# Fitting an antibody to the helices and chain ends of a DUF4287 protein

How can one antibody surface hold both a set of helices and the loose ends of a chain? The helices at this site mix nonpolar side chains with histidines and lysine, while the ends expose backbone groups that need hydrogen-bond partners. The target is a DUF4287 domain-containing protein from Bacteroidota, and the binder is an antibody Fv. Every complex described here is a computed model, and every binding outcome is a prediction, not a measurement.

Target sequence: MNKINLTAYYATIKKKTGKTPGDFKTLAITKGYFENGILKPTIKAAEVIAWLKADFGLGHGHSLAIYHSLKEDVGQA

Starting heavy and light chains: VH: EVQLQQSGAELVKPGASVKLSCTASGFTITNYNIHWVKQRPEQGLEWIGRINTKDGDTRYDPKFQGKATITADTSSNSAYLQVSSLTSEDTAVYYCARLSFPSVRMDYWGQGTSVTVSS VL: DIQMTQTTSSLSASLGDRVTISCRASQDIRDILNWYQQKPDGTVKLLIYYADLLQSGVPSRFSGSGSGTDYSLTISNLEQEDVATYFCQQVYRLPLTFGGGTKLEIK

In silico complex, binder last:
């Protein structure tokens, strides 16, 4: 199930970094990634993942989970 | 290795129904949403719908509401697509695919099942 | 519904070429776009997700780019095995929708 799978990712991320998806959104806002409450179109997935790997030591899957959370208006696929 | 194995080709008459199967190996389907995609001859891909295999929740493209029914059976690690009231427009190859979170991608597809509706 | 348009339905190129396949969305899909390859035998394989991320096991000569409504798949150093039809897909909103496909042939 989508929600349960993401919950496990976020729990592990919190154990590793001490941070929730909300904390990462705040950091992303401070970093200038957001405009008008949404992720800027010029900020690409690869850039966000590189940032999370470099600054927080997250693996690829965990970085993707945070990137997904920054796209919080995305679907029920 | 991850695989989705689909049932064999179907030759069916107009007005009938067909039920196609999609069996997963190398992963447990309750950890993924299973999607169904239709491809008519010489045409593109159409998303039919998907099922959350853990709780049974389904979502359909409105064009397939009432036409398609998606189900899952966790004990057989399988998902199913039923297409009812068959017409020539239902002649197609039908694919199942798993959707991988958090990336929101269909990373593994079945081999497709050919359905031919003959008058 | 979000319409996905691939204006080029077929494309012919030579071995070693660089080709670019375009995909346009009817509204901003915020980089929630995938690219798939369908071989002539019907086999479907994911190439690119989130517009620019390469799927594991896919050769690095495949790349994705674009934002907003305009996206592209680029294949550099074209090989015989790249003969296929290429589809874009938005996964931003239900119903999920695909582009019409671009058939690539080697001349």
């Amino acid at each position: 199930m989508n929600k349960i799978n993401l919950t496990a990712y976020y729990a592990t991320i919190k154990k590793k970094t001490g941070k929730t998806p909300g904390d990462f959104k705040t950091l992303a806002i401070t970093k200038g990634y957001f405009e008008n409450g949404i992720l800027k179109p010029t900020i690409k997935a690869a850039e966000v993942i590189a940032w999370l790997k470099a600054d927080f030591g997250l693996g690829h899957g965990h970085s993707l989970a945070i990137y997904h959370s920054l796209k919080e208006d995305v679907g029920q696929a | 290795e991850v695989q989705l194995q689909q049932s064999g080709a179907e030759l069916v008459k107009p007005g009938a129904s067909v039920k196609l199967s999609c069996t997963a190996s190398g992963f447990t389907i309750t950890n993924y949403n299973i999607h169904w995609v239709k491809q008519r001859p010489e045409q593109g891909l159409e998303w039919i719908g998907r099922i959350n295999t853990k709780d049974g929740d389904t979502r359909y493209d409105p064009k397939f509401q009432g036409k398609a029914t998606i189900t899952a059976d966790t004990s057989s690690n399988s998902a199913y697509l039923q297409v009812s009231s068959l017409t020539s427009e239902d002649t197609a190859v039908y694919y199942c695919a798993r959707l991988s979170f958090p990336s929101v991608r269909m990373d593994y597809w079945g081999q497709g099942t050919s359905v031919t509706v003959s008058s | 519904d979000i319409q996905m348009t691939q204006t080029t339905s077929s494309l012919s190129a030579s071995l070693g070429d660089r080709v670019t396949i375009s995909c346009r969305a009817s509204q901003d899909i915020r980089d929630i776009l995938n690219w798939y390859q369908q071989k002539p035998d019907g086999t479907v394989k994911l190439l690119i997700y989130y517009a620019d991320l390469l799927q594991s096991g896919v050769p690095s000569r495949f790349s994705g780019s674009g934002s907003g409504t305009d996206y592209s798949l680029t294949i550099s150093n074209l090989e015989q095995e790249d003969v296929a039809t290429y589809f874009c897909q938005q996964v931003y909103r239900l119903p999920l929708t695909f582009g019409g496909g671009t058939k690539l042939e080697i001349k």

Numbering runs sequentially along each chain, not by an antibody convention. Residues labeled heavy or light belong to the binder. At the start, heavy P102 and light Y49, Y50 and L53 meet the target's helices, while loops from both chains surround its C-terminal tail, D73 to A77. Each variant is built from, and compared with, the best design so far, called the working design.

## Loops facing the tail and the helices

The first variant combines heavy N52I with light R93K, and predicted binding is reduced. In the working design, heavy N52 only grazes target M1, while light R93 forms a salt bridge with target D73. Lysine keeps the charge but lacks arginine's broad hydrogen-bonding group, and isoleucine replaces a polar amide with a branched hydrocarbon. Either could matter, but the variant has no reliable modeled pose to distinguish them.

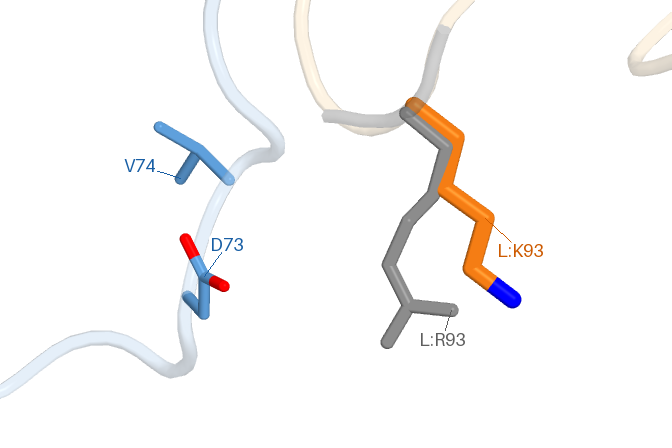
Light R93K near target D73 and V74, with the old side chain in gray, the new one in orange and target residues in blue. Here and below, any dashes link polar atoms that lie close in one sampled model; a bond that most other predictions lack is treated as absent in the text.

Heavy P102N, in CDR-H3, is strongly disfavored by the calculation. The proline rests against target L64, A65 and H68, and its backbone hydrogen-bonds to H68. The variant's placement is uncertain, but a likely explanation is that asparagine gives up both a compact nonpolar surface and the ring that restrains the loop.

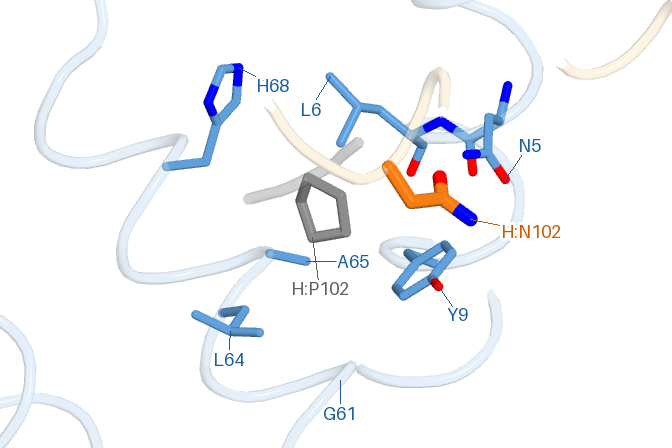
Heavy P102N, laid onto the earlier design's pose, with target L6, Y9, L64, A65 and H68.

With heavy K54S and heavy F101Y together, predicted binding is improved. Heavy 54 stays peripheral, brushing target I4 before and M1 afterward. Heavy F101 leans on target H68; tyrosine keeps that contact, reaches L6, G75 and A77, and hydrogen-bonds to the backbone of G75 and A77. A hydroxyl that ties down the tail plausibly outweighs a lost hydrogen bond from light S67 to target K44, although the two edits are not tested apart. Both enter the working design.

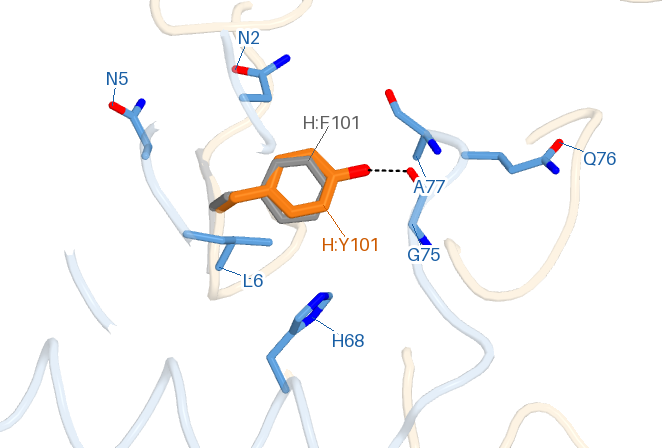
Heavy F101Y among target L6, H68, G75, Q76 and A77.

## The helical face and the pocket around the C-terminus

Light Y49D paired with light D52P is expected to hurt. Light Y49, a framework residue, hydrogen-bonds to target H60 and lies against L64, while light D52 skims target K44, A45 and A46. Neither replacement keeps a steady contact, and neighboring contacts around target H68 reshuffle. Aspartate is probably too short and polar to stand in for the ring, and proline may also distort CDR-L2. The working design stays as it is.

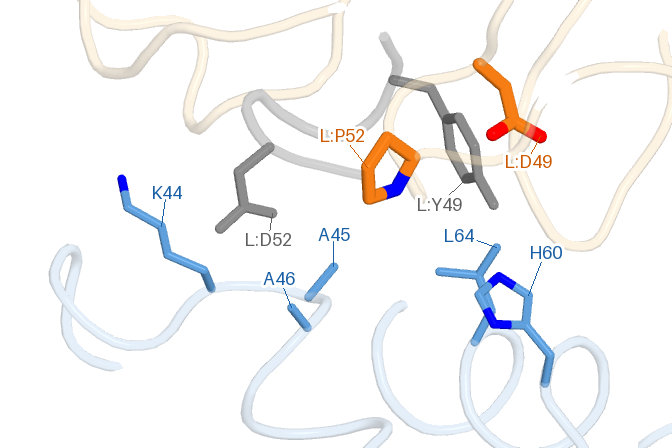
Light Y49D and D52P beside target K44, A45, A46, H60 and L64.

Predicted binding falls sharply for heavy T30S with heavy R50W. Heavy T30 has no lasting contact with the target, whereas heavy R50 hydrogen-bonds to the backbone of target Q76. No dependable pose emerges for the pair. The tryptophan is the likelier cause, since it puts a rigid, uncharged ring where a flexible hydrogen-bond donor meets the tail.

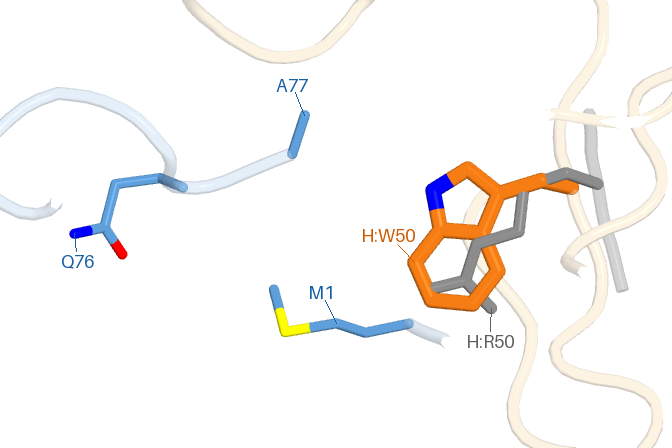
Heavy R50W with target M1, Q76 and A77.

Heavy H35W plus heavy S103V is also computed to be very unfavorable. Heavy H35 touches target A77 and hydrogen-bonds to its backbone, while heavy S103 only just reaches target L64. Tryptophan may overfill the space for the terminal alanine, and valine may alter the shape of CDR-H3. The model cannot place this variant with confidence, so both explanations remain open.

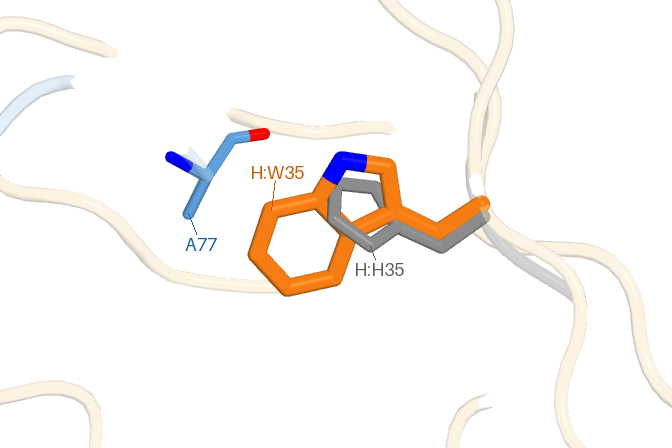
Heavy H35W, superimposed on the earlier design's pose, next to target A77.

## Contacts around the rim

Light Y92R leaves predicted binding essentially unchanged. The tyrosine lies against target D73 and hydrogen-bonds to it. Arginine might seem a natural partner for aspartate, yet it makes only glancing contact, and the hydrogen bond between light Y50 and target H68 disappears. Opposite charges alone do not guarantee a salt bridge. The working design keeps its tyrosine.

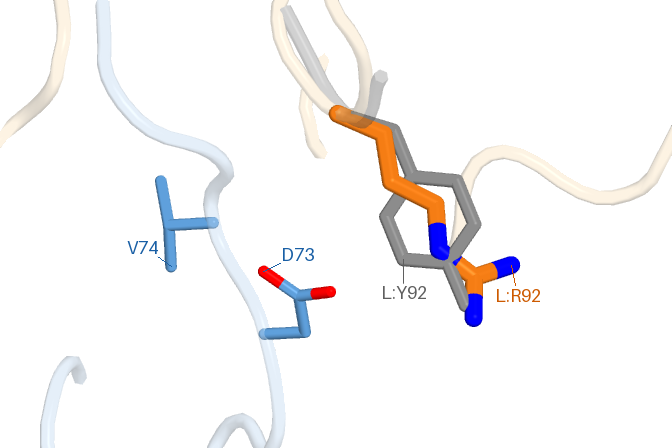
Light Y92R beside target D73 and V74.

The combination of heavy N31Y and light L53H is heavily disfavored by the calculation. Heavy N31 makes a backbone hydrogen bond to target N5, and light L53 covers a nonpolar patch formed by target A45, A46 and I49. Histidine is a more polar cover for that patch, and tyrosine could crowd the target's N-terminal segment. Without a trustworthy pose, neither edit can be singled out.

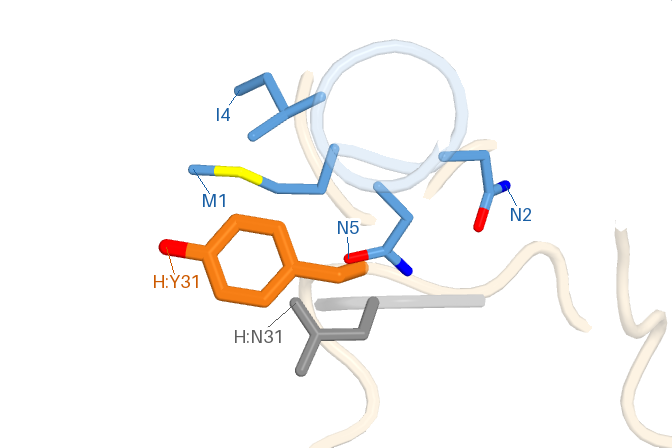
Heavy N31Y, laid onto the earlier design's pose, with target M1, N2, I4 and N5.

Heavy L99V and light I32L together are expected to hurt binding. Heavy L99 touches target A77, which the shorter valine no longer steadily reaches. Light I32 spans target K71 and V74, but leucine retains only V74. Heavy Y101 and light Y50 also lose their contacts with target H68. Both edits preserve nonpolar character, so the result suggests that length and branching matter too.

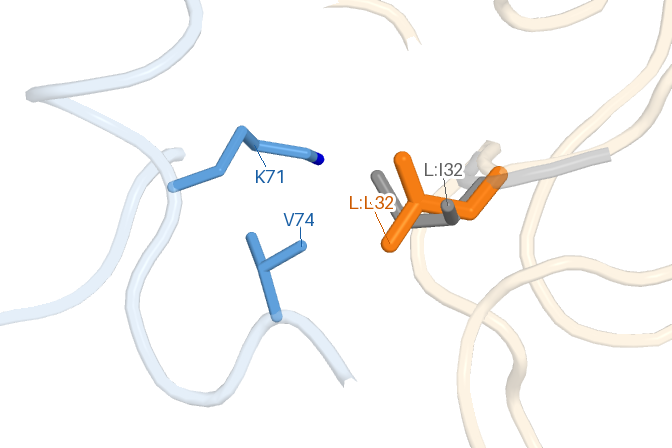
Light I32L against target K71 and V74.

## The central loops and the target's N-terminus

For heavy N31D with light Y50V, predicted binding is greatly improved. Light Y50 contacts target L64 and Y67 and hydrogen-bonds to H68; the smaller valine keeps only Y67. Meanwhile heavy 31 exchanges its bond to target N5 for backbone-to-backbone hydrogen bonds with K3 and I4. Heavy Y32 settles against target K3, and heavy N33 and N52 engage I4.

Some helix contacts are lost, including the packing of heavy Y101 and P102 against target H68, but the target's N-terminus now lies along CDR-H1. A smaller residue at light 50 may permit this arrangement, and aspartate may suit the positive charge near target K3. Their shares are unresolved, and both edits are carried forward.

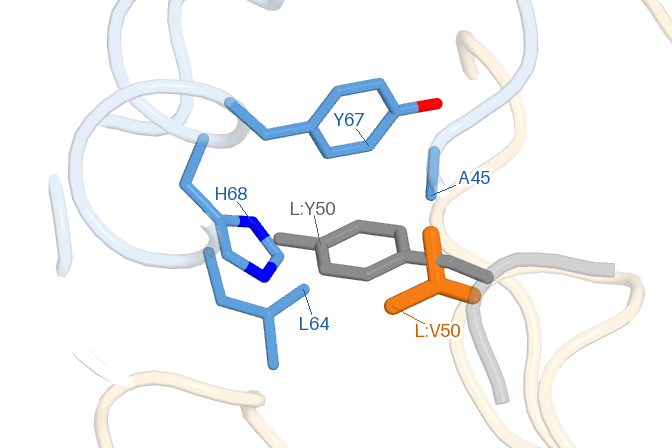
Light Y50V facing target A45, L64, Y67 and H68.

Heavy Y101N, combined with the reversion light V50Y, is computed to be strongly unfavorable. In the working design, heavy Y101 bridges the target's two ends, contacting K3 through L6 and hydrogen-bonding to the backbone of K3 and of G75 through A77. Asparagine touches only target M1. The restored light Y50 reaches target A45 and L64 as well as Y67, but heavy D31 and Y32 lose their hold on the N-terminal segment. Removal of the bridging ring is a plausible cause, though the reversion may contribute.

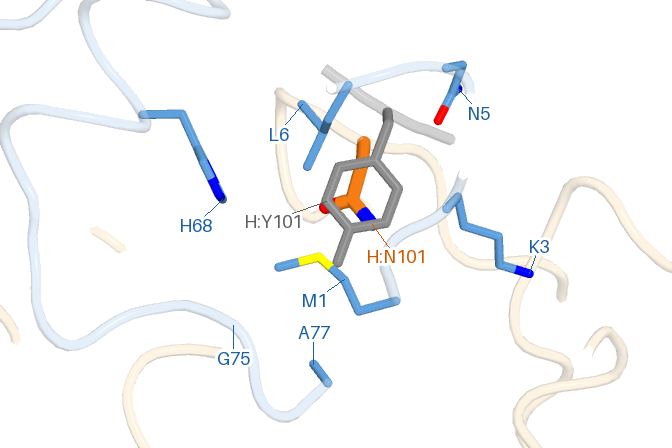
Heavy Y101N with target M1, K3, N5, L6, G75 and A77.

Heavy R105G, on its own, is expected to help. Neither arginine nor glycine makes steady contact with the target, so the effect appears indirect. Heavy Y101 and V104 gain contact with target V74, and light Y49 regains L64, while light R30 leaves target I38 and light I32 leaves H68 and K71. Glycine may let CDR-H3 settle differently, or removing a positive charge may suit this lysine-rich target. The edit joins the working design.

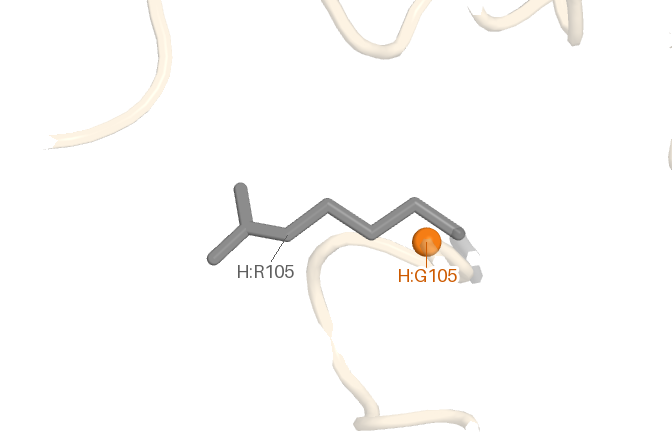
Heavy R105G, with no target residue close enough to be drawn.

## Along CDR-H1

Heavy N33Y with light D31I is predicted to reduce binding severely. Heavy N33 fits against target I4 and A77 and hydrogen-bonds to the backbone of each, while light D31 forms a salt bridge with target K44. Tyrosine is probably a poor substitute for the small amide between the chain ends, and isoleucine cannot pair with lysine's charge. The variant's pose is too uncertain to show which matters more.

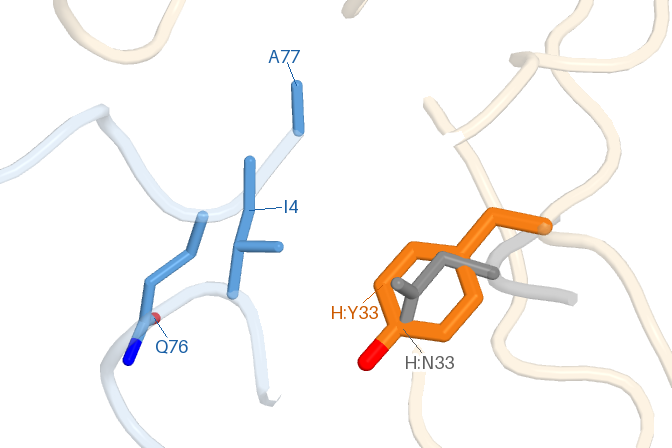
Heavy N33Y near target I4, Q76 and A77.

The calculation also strongly disfavors heavy N33E with light D52F. The phenylalanine turns a slight contact with target K44 into a closer one, but the pose shifts. Glutamate hydrogen-bonds to target N2 instead of I4 and A77, and heavy D31 and Y32 lose their N-terminal contacts. A carboxylate cannot donate hydrogen bonds as an amide does. Both replacements of heavy N33 thus point to a need for that small amide, although each comes with a second edit.

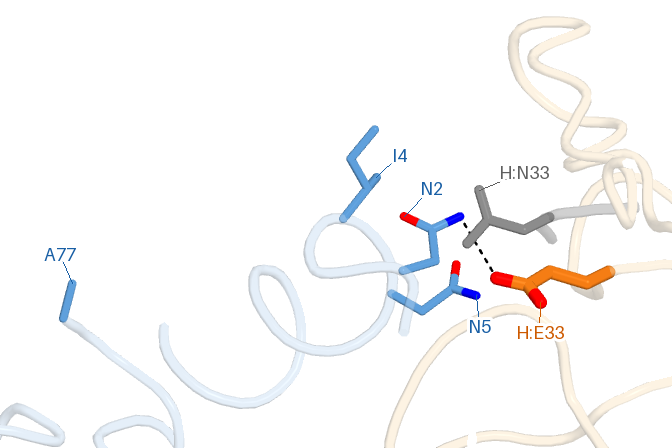
Heavy N33E among target N2, I4, N5 and A77.

Heavy Y32I alone causes a large drop in predicted binding. The tyrosine lies against target K3, whereas isoleucine merely brushes I4. The hydrogen bonds from heavy D31 to target K3 and I4, and from heavy N33 to I4, vanish too. The flat ring seems to support the lysine and so keep the adjoining backbone aligned with the loop.

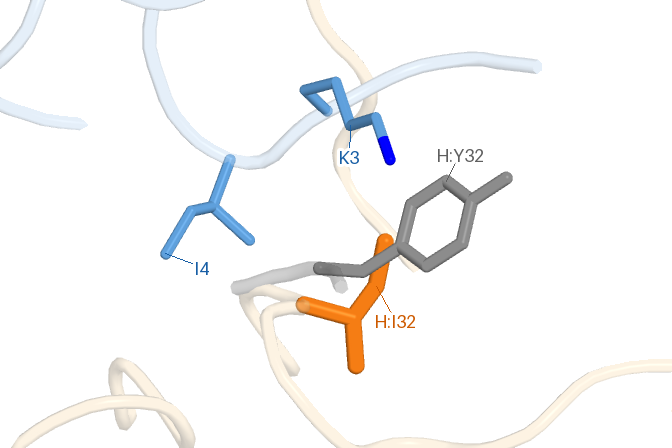
Heavy Y32I beside target K3 and I4.

With heavy D31E, predicted binding is about the same. Glutamate keeps the negative charge and the backbone-to-backbone hydrogen bonds with target K3 and I4. Because those bonds do not involve the side chain, a little extra length appears to be tolerated. The working design retains aspartate.

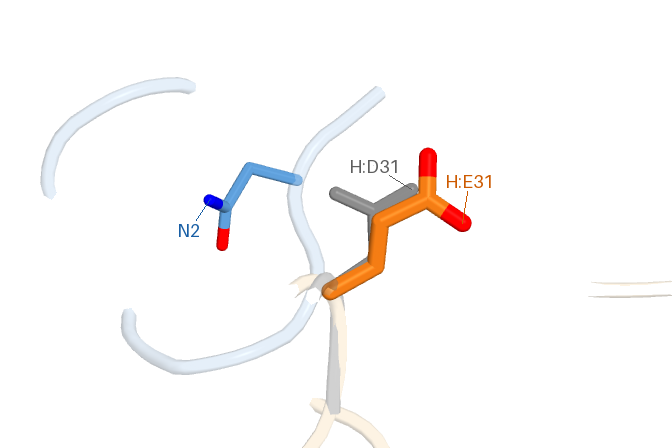
Heavy D31E near target N2.

## The assembled interface

The best design overall carries heavy N31D, K54S, F101Y and R105G with light Y50V. Its predicted binding is far better than that of the starting design, and its interface is modeled with confidence.

Final heavy and light chains: VH: EVQLQQSGAELVKPGASVKLSCTASGFTITDYNIHWVKQRPEQGLEWIGRINTSDGDTRYDPKFQGKATITADTSSNSAYLQVSSLTSEDTAVYYCARLSYPSVGMDYWGQGTSVTVSS VL: DIQMTQTTSSLSASLGDRVTISCRASQDIRDILNWYQQKPDGTVKLLIYVADLLQSGVPSRFSGSGSGTDYSLTISNLEQEDVATYFCQQVYRLPLTFGGGTKLEIK

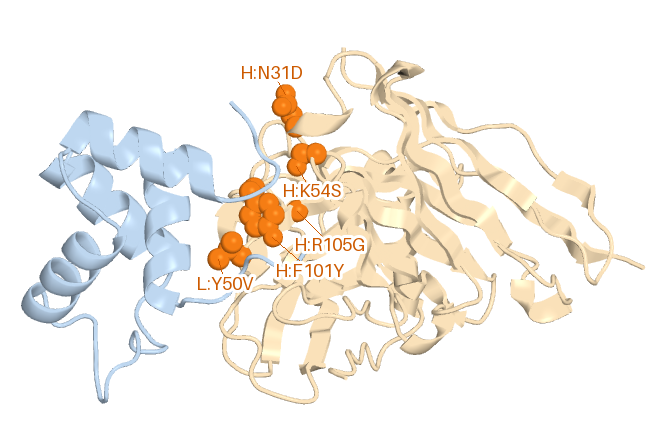
The whole final complex, with the target in pale blue, the binder in pale orange and side chains that differ from the start as orange spheres.

The predictions favor a binder that holds both ends of the target together. Heavy 101 suits tyrosine, with a ring for packing and a hydroxyl for the tail's backbone. Along the target's N-terminus, heavy 31 accepts either acidic residue, heavy 32 favors an aromatic ring against K3, and heavy 33 appears to need a small amide between I4 and A77. Heavy H35, R50 and L99 enclose the C-terminus.

On the helices, the models favor proline at heavy 102 and glycine nearby at heavy 105. Paired edits give more tentative support to tyrosine at light 49, a small nonpolar residue at light 50, leucine at light 53 and an acid at light 31 opposite target K44.

The calculations argue against new bulky rings at heavy 33, 35 or 50, against trading the rings at heavy 32, 101 or 102 for small or branched side chains, and against polar replacements over the target's nonpolar helix surface. Above all, they disfavor edits that release the target's N-terminal backbone, even when contacts are gained elsewhere.